# Side-chain requirements of a minibinder for a bacterial DUF2750 protein

The target was a bacterial DUF2750 domain-containing protein.

Target sequence: MKISQKQLEAVTALPGPKRYRHFVKVVADQEKVWGLYNNGWALAATNDENLTVFPVWPALEYAELCRASTWPDCTPKPIEIDEFIGTVIPELREEGIKLCIFCLANNRGVVPEYDEFLNDLNSALAQYE

Starting binder sequence: MSEIEKLLEEAKELKKKGFNIYISFKEGYVLLEDPEGNEKRKDLTKEEVKELFRKAPQLFRLR

Structure prediction before any mutation:
């Protein structure tokens, strides 16, 4: 997916709940999520203490914004939707690691409950049959 | 100092020197990677991996 500079600025200006809805829509359409990777996946801590999160973005361009400021040695890397749901999420849940949806340098991402997120994502995926 | 605490202190010092540190819950290890890409692996039990991660989660990248 190719994102114009105007779209990038408009979407990143949205509040977290709207970025969450955008994420679910785009991920269901593209059937991939983006993380930051260098020989392993980047993790982060939130200021809400004792939360460790796995940050994800709906497109390479959004992950790249955070890469440059926070993880300069990483590269945006896609995770196919079947692997994300079937392999990645189950391991994160078992280890108490939550998702951070569409984190930005100056604007926190949404950290959803897994069951709510999976319901939203699966509902959106059913629309792209 | 326990073996896990010694490993944690080593990992913290190596992080300051530009090492990257990785953890695998599934395979039970910690991996230390220097800036040239040389790796040293330490195998741990699943309980030890979880204990290490819990003490300093921000040190690690996930494998």
């Amino acid at each position: 997916m190719k994102i114009s500079q105007k779209q990038l600025e408009a979407v990143t200006a949205l509040p977290g709940p709207k970025r969450y809805r955008h994420f679910v829509k785009v991920v269901a359409d593209q059937e991939k999520v983006w993380g930051l990777y260098n020989n392993g996946w980047a993790l982060a801590a939130t200021n809400d203490e004792n939360l460790t999160v796995f940050p994800v973005w709906p497109a390479l361009e959004y992950a790249e914004l955070c890469r440059a400021s926070t993880w300069p040695d990483c590269t945006p890397k896609p995770i196919e939707i079947d692997e994300f749901i079937g392999t990645v999420i189950p391991e994160l849940r078992e280890e108490g690691i939550k998702l951070c949806i569409f984190c930005l340098a100056n604007n926190r991402g949404v950290v959803p409950e897994y069951d709510e997120f999976l319901n939203d994502l699966n509902s959106a995926l059913a629309q792209y049959e | 100092m326990s073996e896990i605490e010694k490993l944690l202190e080593e990992a913290k010092e190596l992080k300051k020197k530009g090492f990257n540190i990785y953890i695998s819950f599934k395979e039970g290890y910690v991996l230390l990677e220097d800036p040239e890409g040389n790796e040293k692996r330490k195998d741990l039990t699943k309980e030890e991996v979880k204990e290490l991660f819990r003490k300093a989660p921000q040190l690690f990248r996930l494998r």

All structures and outcomes described here were computed, and none reflects a measured affinity.

## The binder's first helix and central sheet

Trial 1 combined Lys16→Ser and Phe25→Ser in the starting binder, for a large predicted loss. Lys16, in helix 1, had made no steady target contact, whereas the loop residue Phe25 had rested against target Glu95. No credible complex emerged. Losing the ring was the likelier cause, although the mutations were not separated. The starting design remained the reference, the best design so far.

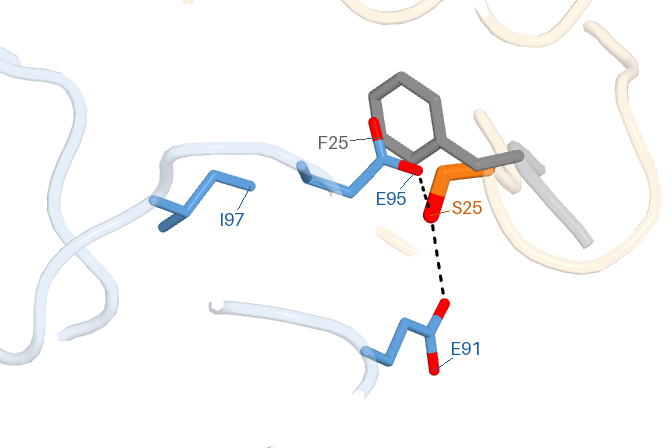
Phe25→Ser near target Glu91, Glu95 and Ile97, with the old side chain gray, the new one orange and target residues blue. The close-ups each come from a single predicted structure, whose polar contacts are dashed; some don't hold up in repeat predictions, and the text doesn't count them.

In trial 2, Glu39→Met made the binder more likely to bind, by the model. This strand 3 position exchanged a hydrogen bond with target Asn39 for packing against the same residue. Methionine may have covered that surface without the cost of stripping water from a charge. The mutation entered the reference.

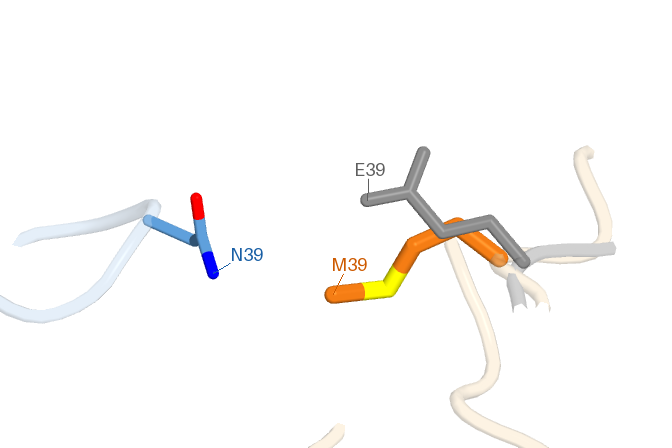
Glu39→Met beside target Asn39.

## The C-terminal loop

Trial 3 paired Gln58→His with Phe60→Leu and gave a predicted loss. Gln58 had grazed target Ala45, but histidine made no steady contact, while position 60 only brushed target Leu43 with either side chain. Binder Phe53 also lost its packing on target Leu43, and binder Arg61 on target Gly40, suggesting a disturbance beyond the mutated sites. Neither mutation was kept.

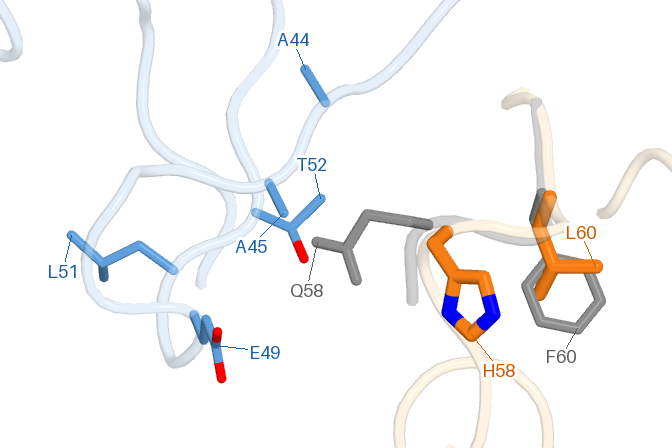
Gln58→His and Phe60→Leu near target Ala44, Ala45 and Thr52.

A large predicted loss followed Pro57→Ala in trial 4. Proline had lain against target Thr52, and without it the model could not place the binder reliably. Because proline restricts the backbone, it may have shaped the loop as well as supplying a contact. It was retained.

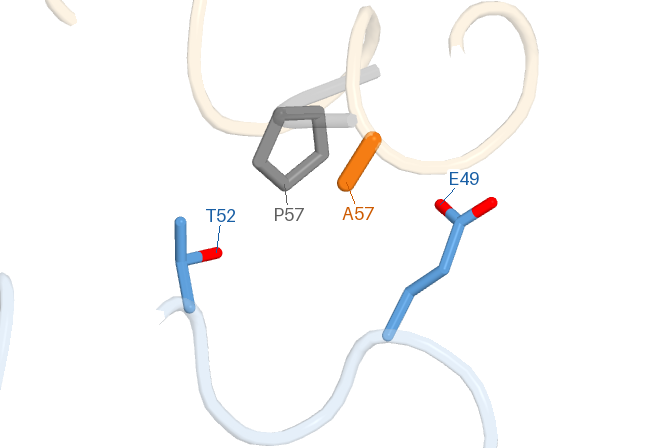
Pro57→Ala near target Glu49 and Thr52, with the variant laid onto the earlier pose.

Trial 5, Arg63→Asn, left the binder less likely to bind, by the model. The terminal arginine had hydrogen-bonded to the backbone of target Asn39, which the shorter asparagine apparently could not reach. The binder shifted, gaining a bond from its Ser24 to target Glu95 but losing those from its Asn20 to target Asp73 and its Tyr22 to target Asn38. Arginine stayed.

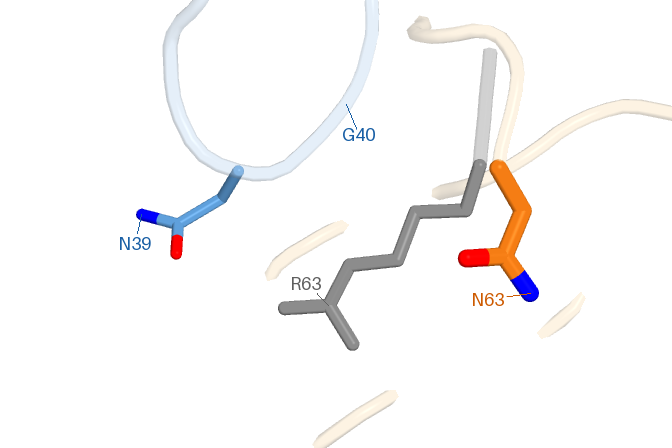
Arg63→Asn near target Asn39 and Gly40.

## Contacts around the target's Asn39 loop and Glu95

Tyr22→Gln, in strand 1, produced a predicted loss in trial 6. Tyrosine had bonded to the backbone of target Asn38 and covered target Asn39 and Gly40. Glutamine made only a backbone bond to that Asn39, and as the binder moved, its Met39 lost contact too. The ring seemed to support this particular pose, and the reference kept it.

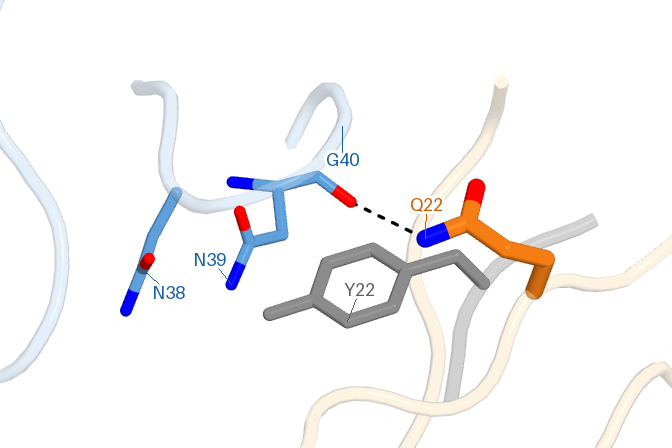
Tyr22→Gln beside target Asn38, Asn39 and Gly40.

Trial 7 tested Phe25→Ser alone, and the predicted loss was large. With the ring gone from target Glu95, again no dependable pose was found. This mutation could therefore have accounted for trial 1 by itself, presumably because serine was too small to cover the surface. It was discarded.

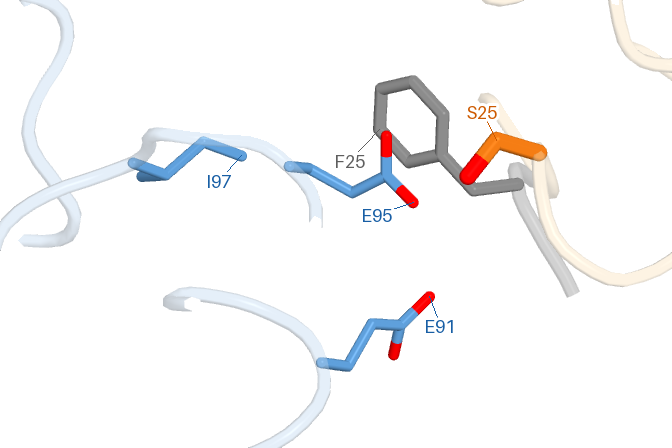
Phe25→Ser near target Glu91, Glu95 and Ile97, with the variant laid onto the earlier pose.

With Met39→Ala and Gln58→Tyr in trial 8, the binder was much less likely to bind, by the model. Alanine gave up methionine's contact with target Asn39, although binder Glu33 and Arg63 gained hydrogen bonds to it. Tyrosine packed on target Ala44 and Ala45, where glutamine had hardly reached. These added contacts did not explain the result, and neither mutation could be singled out. Both were dropped.

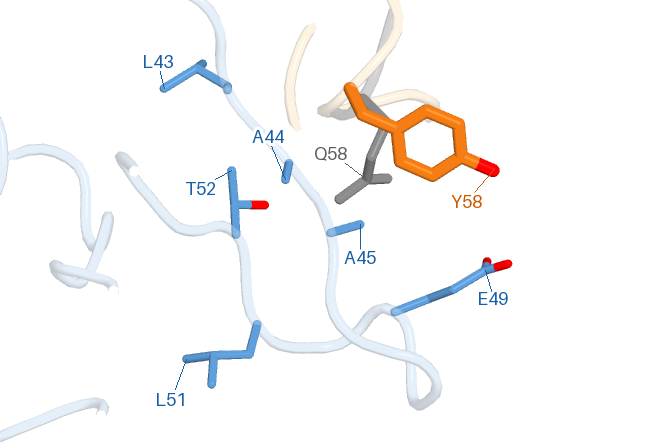
Gln58→Tyr near target Leu43, Ala44, Ala45 and Thr52.

## The surface from target Trp41 to Thr52

Trial 9 shortened a C-terminal loop residue, Leu62→Ala, at a predicted loss. The backbone hydrogen bond with target Trp41 and packing on target Leu43 survived, but contact with target Phe54 disappeared and the binder shifted. Alanine probably underfilled this hydrophobic site, and it was not adopted.

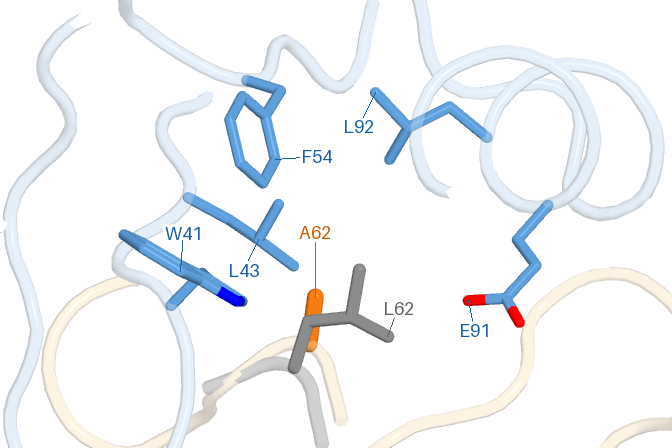
Leu62→Ala among target Trp41, Leu43, Phe54 and Leu92.

Arg54→Gln and Leu62→Phe together yielded a predicted gain in trial 10. In helix 2, glutamine hydrogen-bonded to target Asn50, where arginine had made no steady contact. Phenylalanine kept leucine's contacts and added packing on target Trp41, Glu91, Leu92 and Ile97. Fuller occupation of the site would fit the alanine result, although the credit could not be divided. The binder shifted, with its Tyr22 leaving target Asn38 and Gly40 and bonding to the backbone of target Asn39. Both mutations were carried forward.

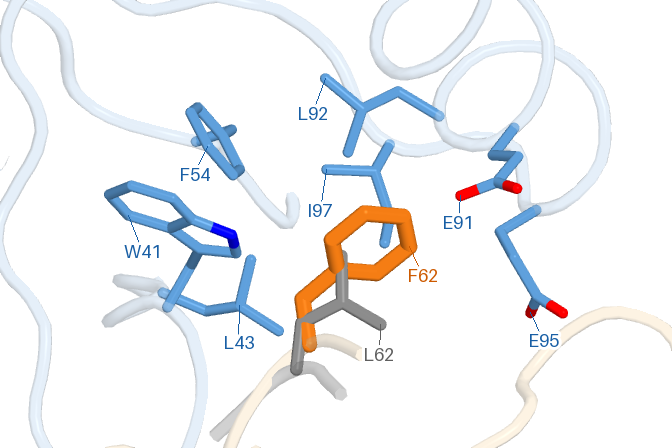
Leu62→Phe among target Trp41, Leu43, Phe54, Leu92 and Ile97.

In trial 11, Lys50→Gln was less likely to bind than this new reference, by the model. The helix 2 lysine had packed on target Asn50 and bonded to its backbone, whereas glutamine only skimmed target Asn50 and Thr52. Lysine's longer chain and terminal amine seemed better suited to the distance, and it stayed.

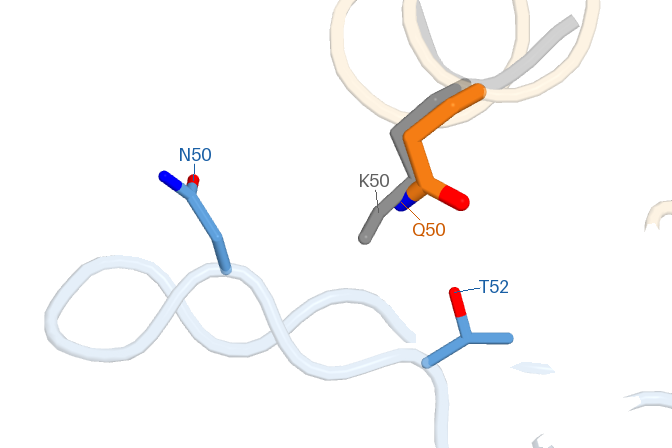
Lys50→Gln beside target Asn50 and Thr52.

Trial 12 introduced Ala11→Leu and Phe25→Tyr, a predicted gain. Position 11, in helix 1, made no steady target contact either way. Tyrosine preserved the ring's packing on target Thr52 and Ile97 and the backbone bond to target Glu95, while adding a hydrogen bond to that threonine. The hydroxyl offered a plausible explanation, but leucine might have helped within the binder's fold. Both joined the reference.

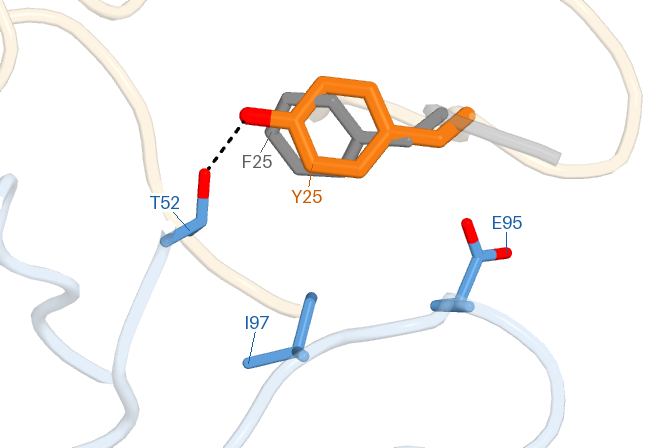
Phe25→Tyr near target Thr52, Glu95 and Ile97.

The predicted loss from Arg61→Ile in trial 13 was large. This loop arginine had bonded to the backbone of target Asn38, lain across target Gly40 and Trp41, and formed a salt bridge with target Asp73. Short, branched and nonpolar, isoleucine could replace neither polar interaction, which may explain why no convincing complex formed. The reference was unchanged.

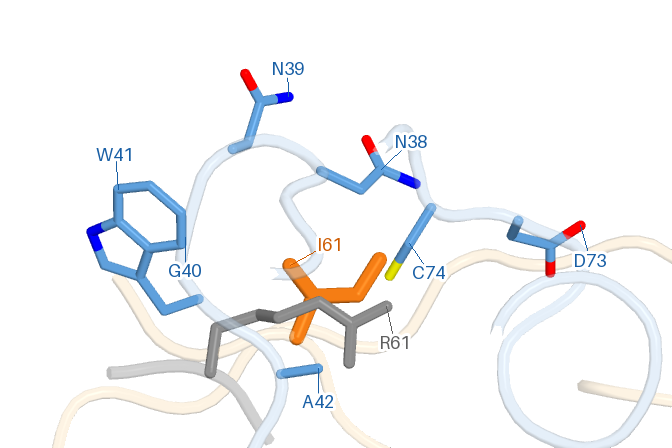
Arg61→Ile near target Asn38, Gly40, Trp41 and Asp73.

Trial 14 returned to helix 2 with Gln54→Phe and brought a predicted gain. By then glutamine only lightly touched target Ala45, Thr46 and Asn50 to Thr52. Phenylalanine settled against target Ala45, Asn50 and Leu51, suggesting that this patch suited a broad nonpolar face better than a flexible polar chain. It was carried forward.

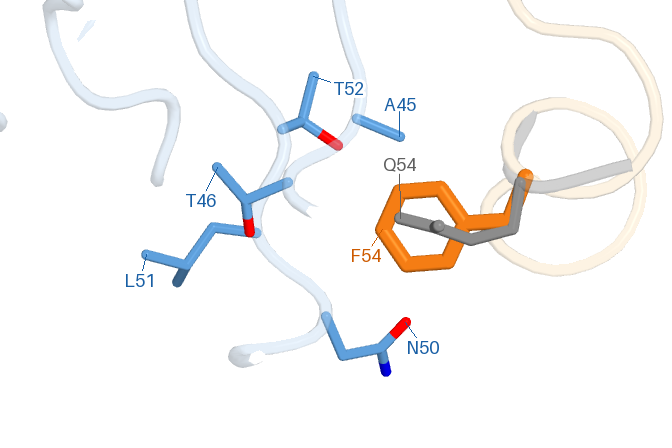
Gln54→Phe near target Ala45, Asn50 and Leu51.

## The polar edges and the helix 2 face

After Lys26→Gly in trial 15, the binder was far less likely to bind, by the model. This loop position kept its backbone bond to target Glu95 but lost its salt bridge with target Glu94. Glycine may also have loosened the loop carrying binder Tyr25. Lysine was retained.

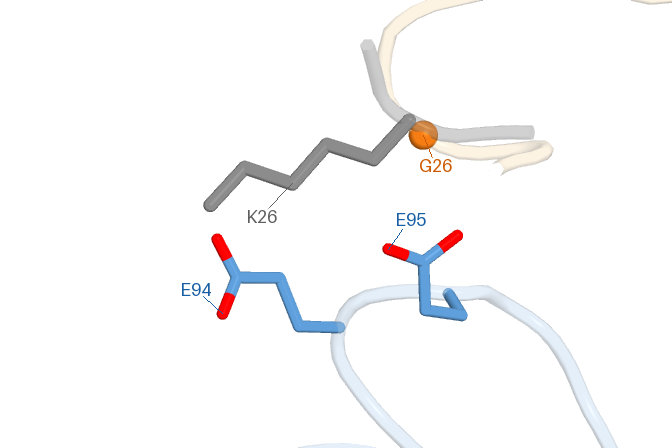
Lys26→Gly beside target Glu94 and Glu95.

Trial 16 repeated Tyr22→Gln, this time for a predicted gain. Tyrosine had packed on target Asn39 and bonded to its backbone, while glutamine made no steady contact. However, binder Gly18 and Asn20 gained hydrogen bonds to that asparagine, and binder Arg61 to the backbone of target Gly40, although some packing elsewhere was lost. Unlike in trial 6, the ring had already left target Asn38 and Gly40, so removing it may have cost less and let its neighbours approach. The mutation was kept.

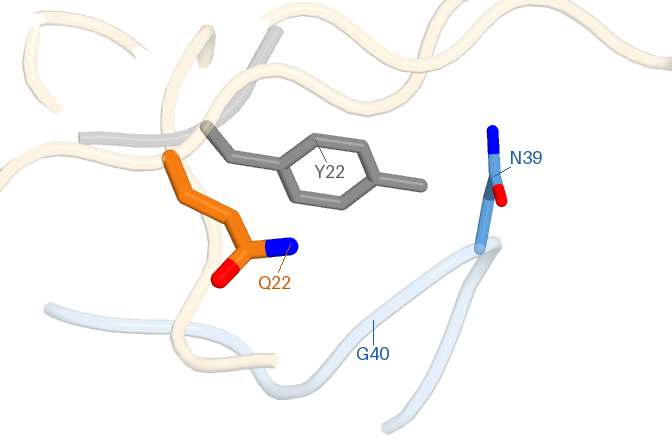
Tyr22→Gln near target Asn39 and Gly40.

Phe53→Leu, in trial 17, incurred a large predicted loss. The helix 2 ring had spanned target Leu43, Ala44, Ala45 and Thr52, but leucine made only a backbone hydrogen bond to the threonine. The binder moved, losing the bonds from its Gly18 and Asn20 to target Asn39. Hydrophobicity without the ring's breadth appeared insufficient, and phenylalanine stayed.

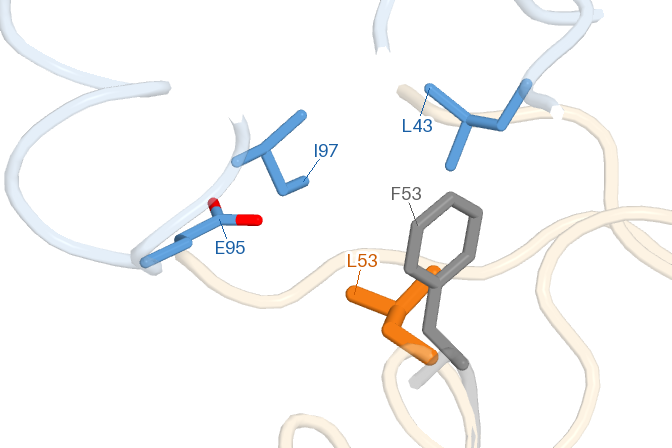
Phe53→Leu near target Leu43, Glu95 and Ile97, with the old binder laid onto the new pose.

## The assembled interface

The best design came from trial 16 and differed from the start by Ala11→Leu, Tyr22→Gln, Phe25→Tyr, Glu39→Met, Arg54→Phe and Leu62→Phe. By the model, it was far more likely to bind, and its interface was predicted with confidence.

Its sequence was: MSEIEKLLEELKELKKKGFNIQISYKEGYVLLEDPEGNMKRKDLTKEEVKELFFKAPQLFRFR

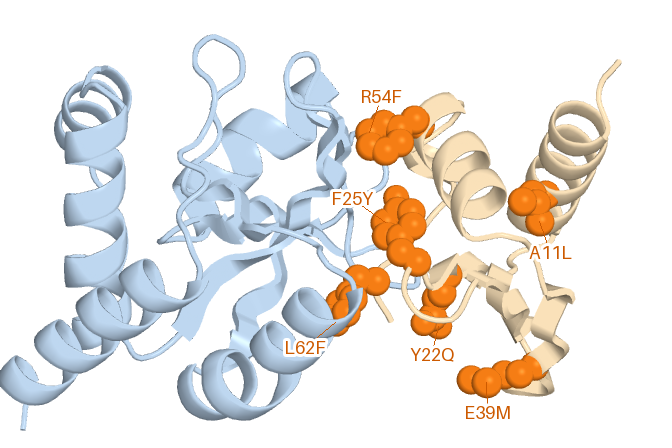
The whole final complex, with the target pale blue, the binder pale orange and side chains that differ from the start as orange spheres.

## What the target wanted

The predictions favored aromatic coverage at four binder positions. Phe62 sat among target Trp41, Leu43, Phe54 and Leu92, while binder Phe53 and Phe54 covered target Leu43 to Ala45 and Asn50 to Thr52. Binder Tyr25 both packed on and hydrogen-bonded to that threonine, and proline was preferred at position 57.

Around this core, the predictions favored long, basic side chains at binder positions 26, 50, 61 and 63, although their contacts varied between designs. In the best design, Arg61 bonded to the backbone of target Asn38 and Gly40, and Arg63 formed salt bridges with target Glu83 and Glu91. Hydrogen bonds from binder Gly18 and Asn20 to target Asn39, and from binder residues 24 to 26 to target Glu95, lined the edges.

The changes to avoid, by the model, were shrinking the side chains at binder positions 25, 53 and 62, replacing Pro57, and trading the basic residues for shorter, neutral ones. Methionine was favored over glutamate at binder position 39 in the early pose, while position 22 depended on context, with tyrosine preferred early and glutamine after the interface had rearranged.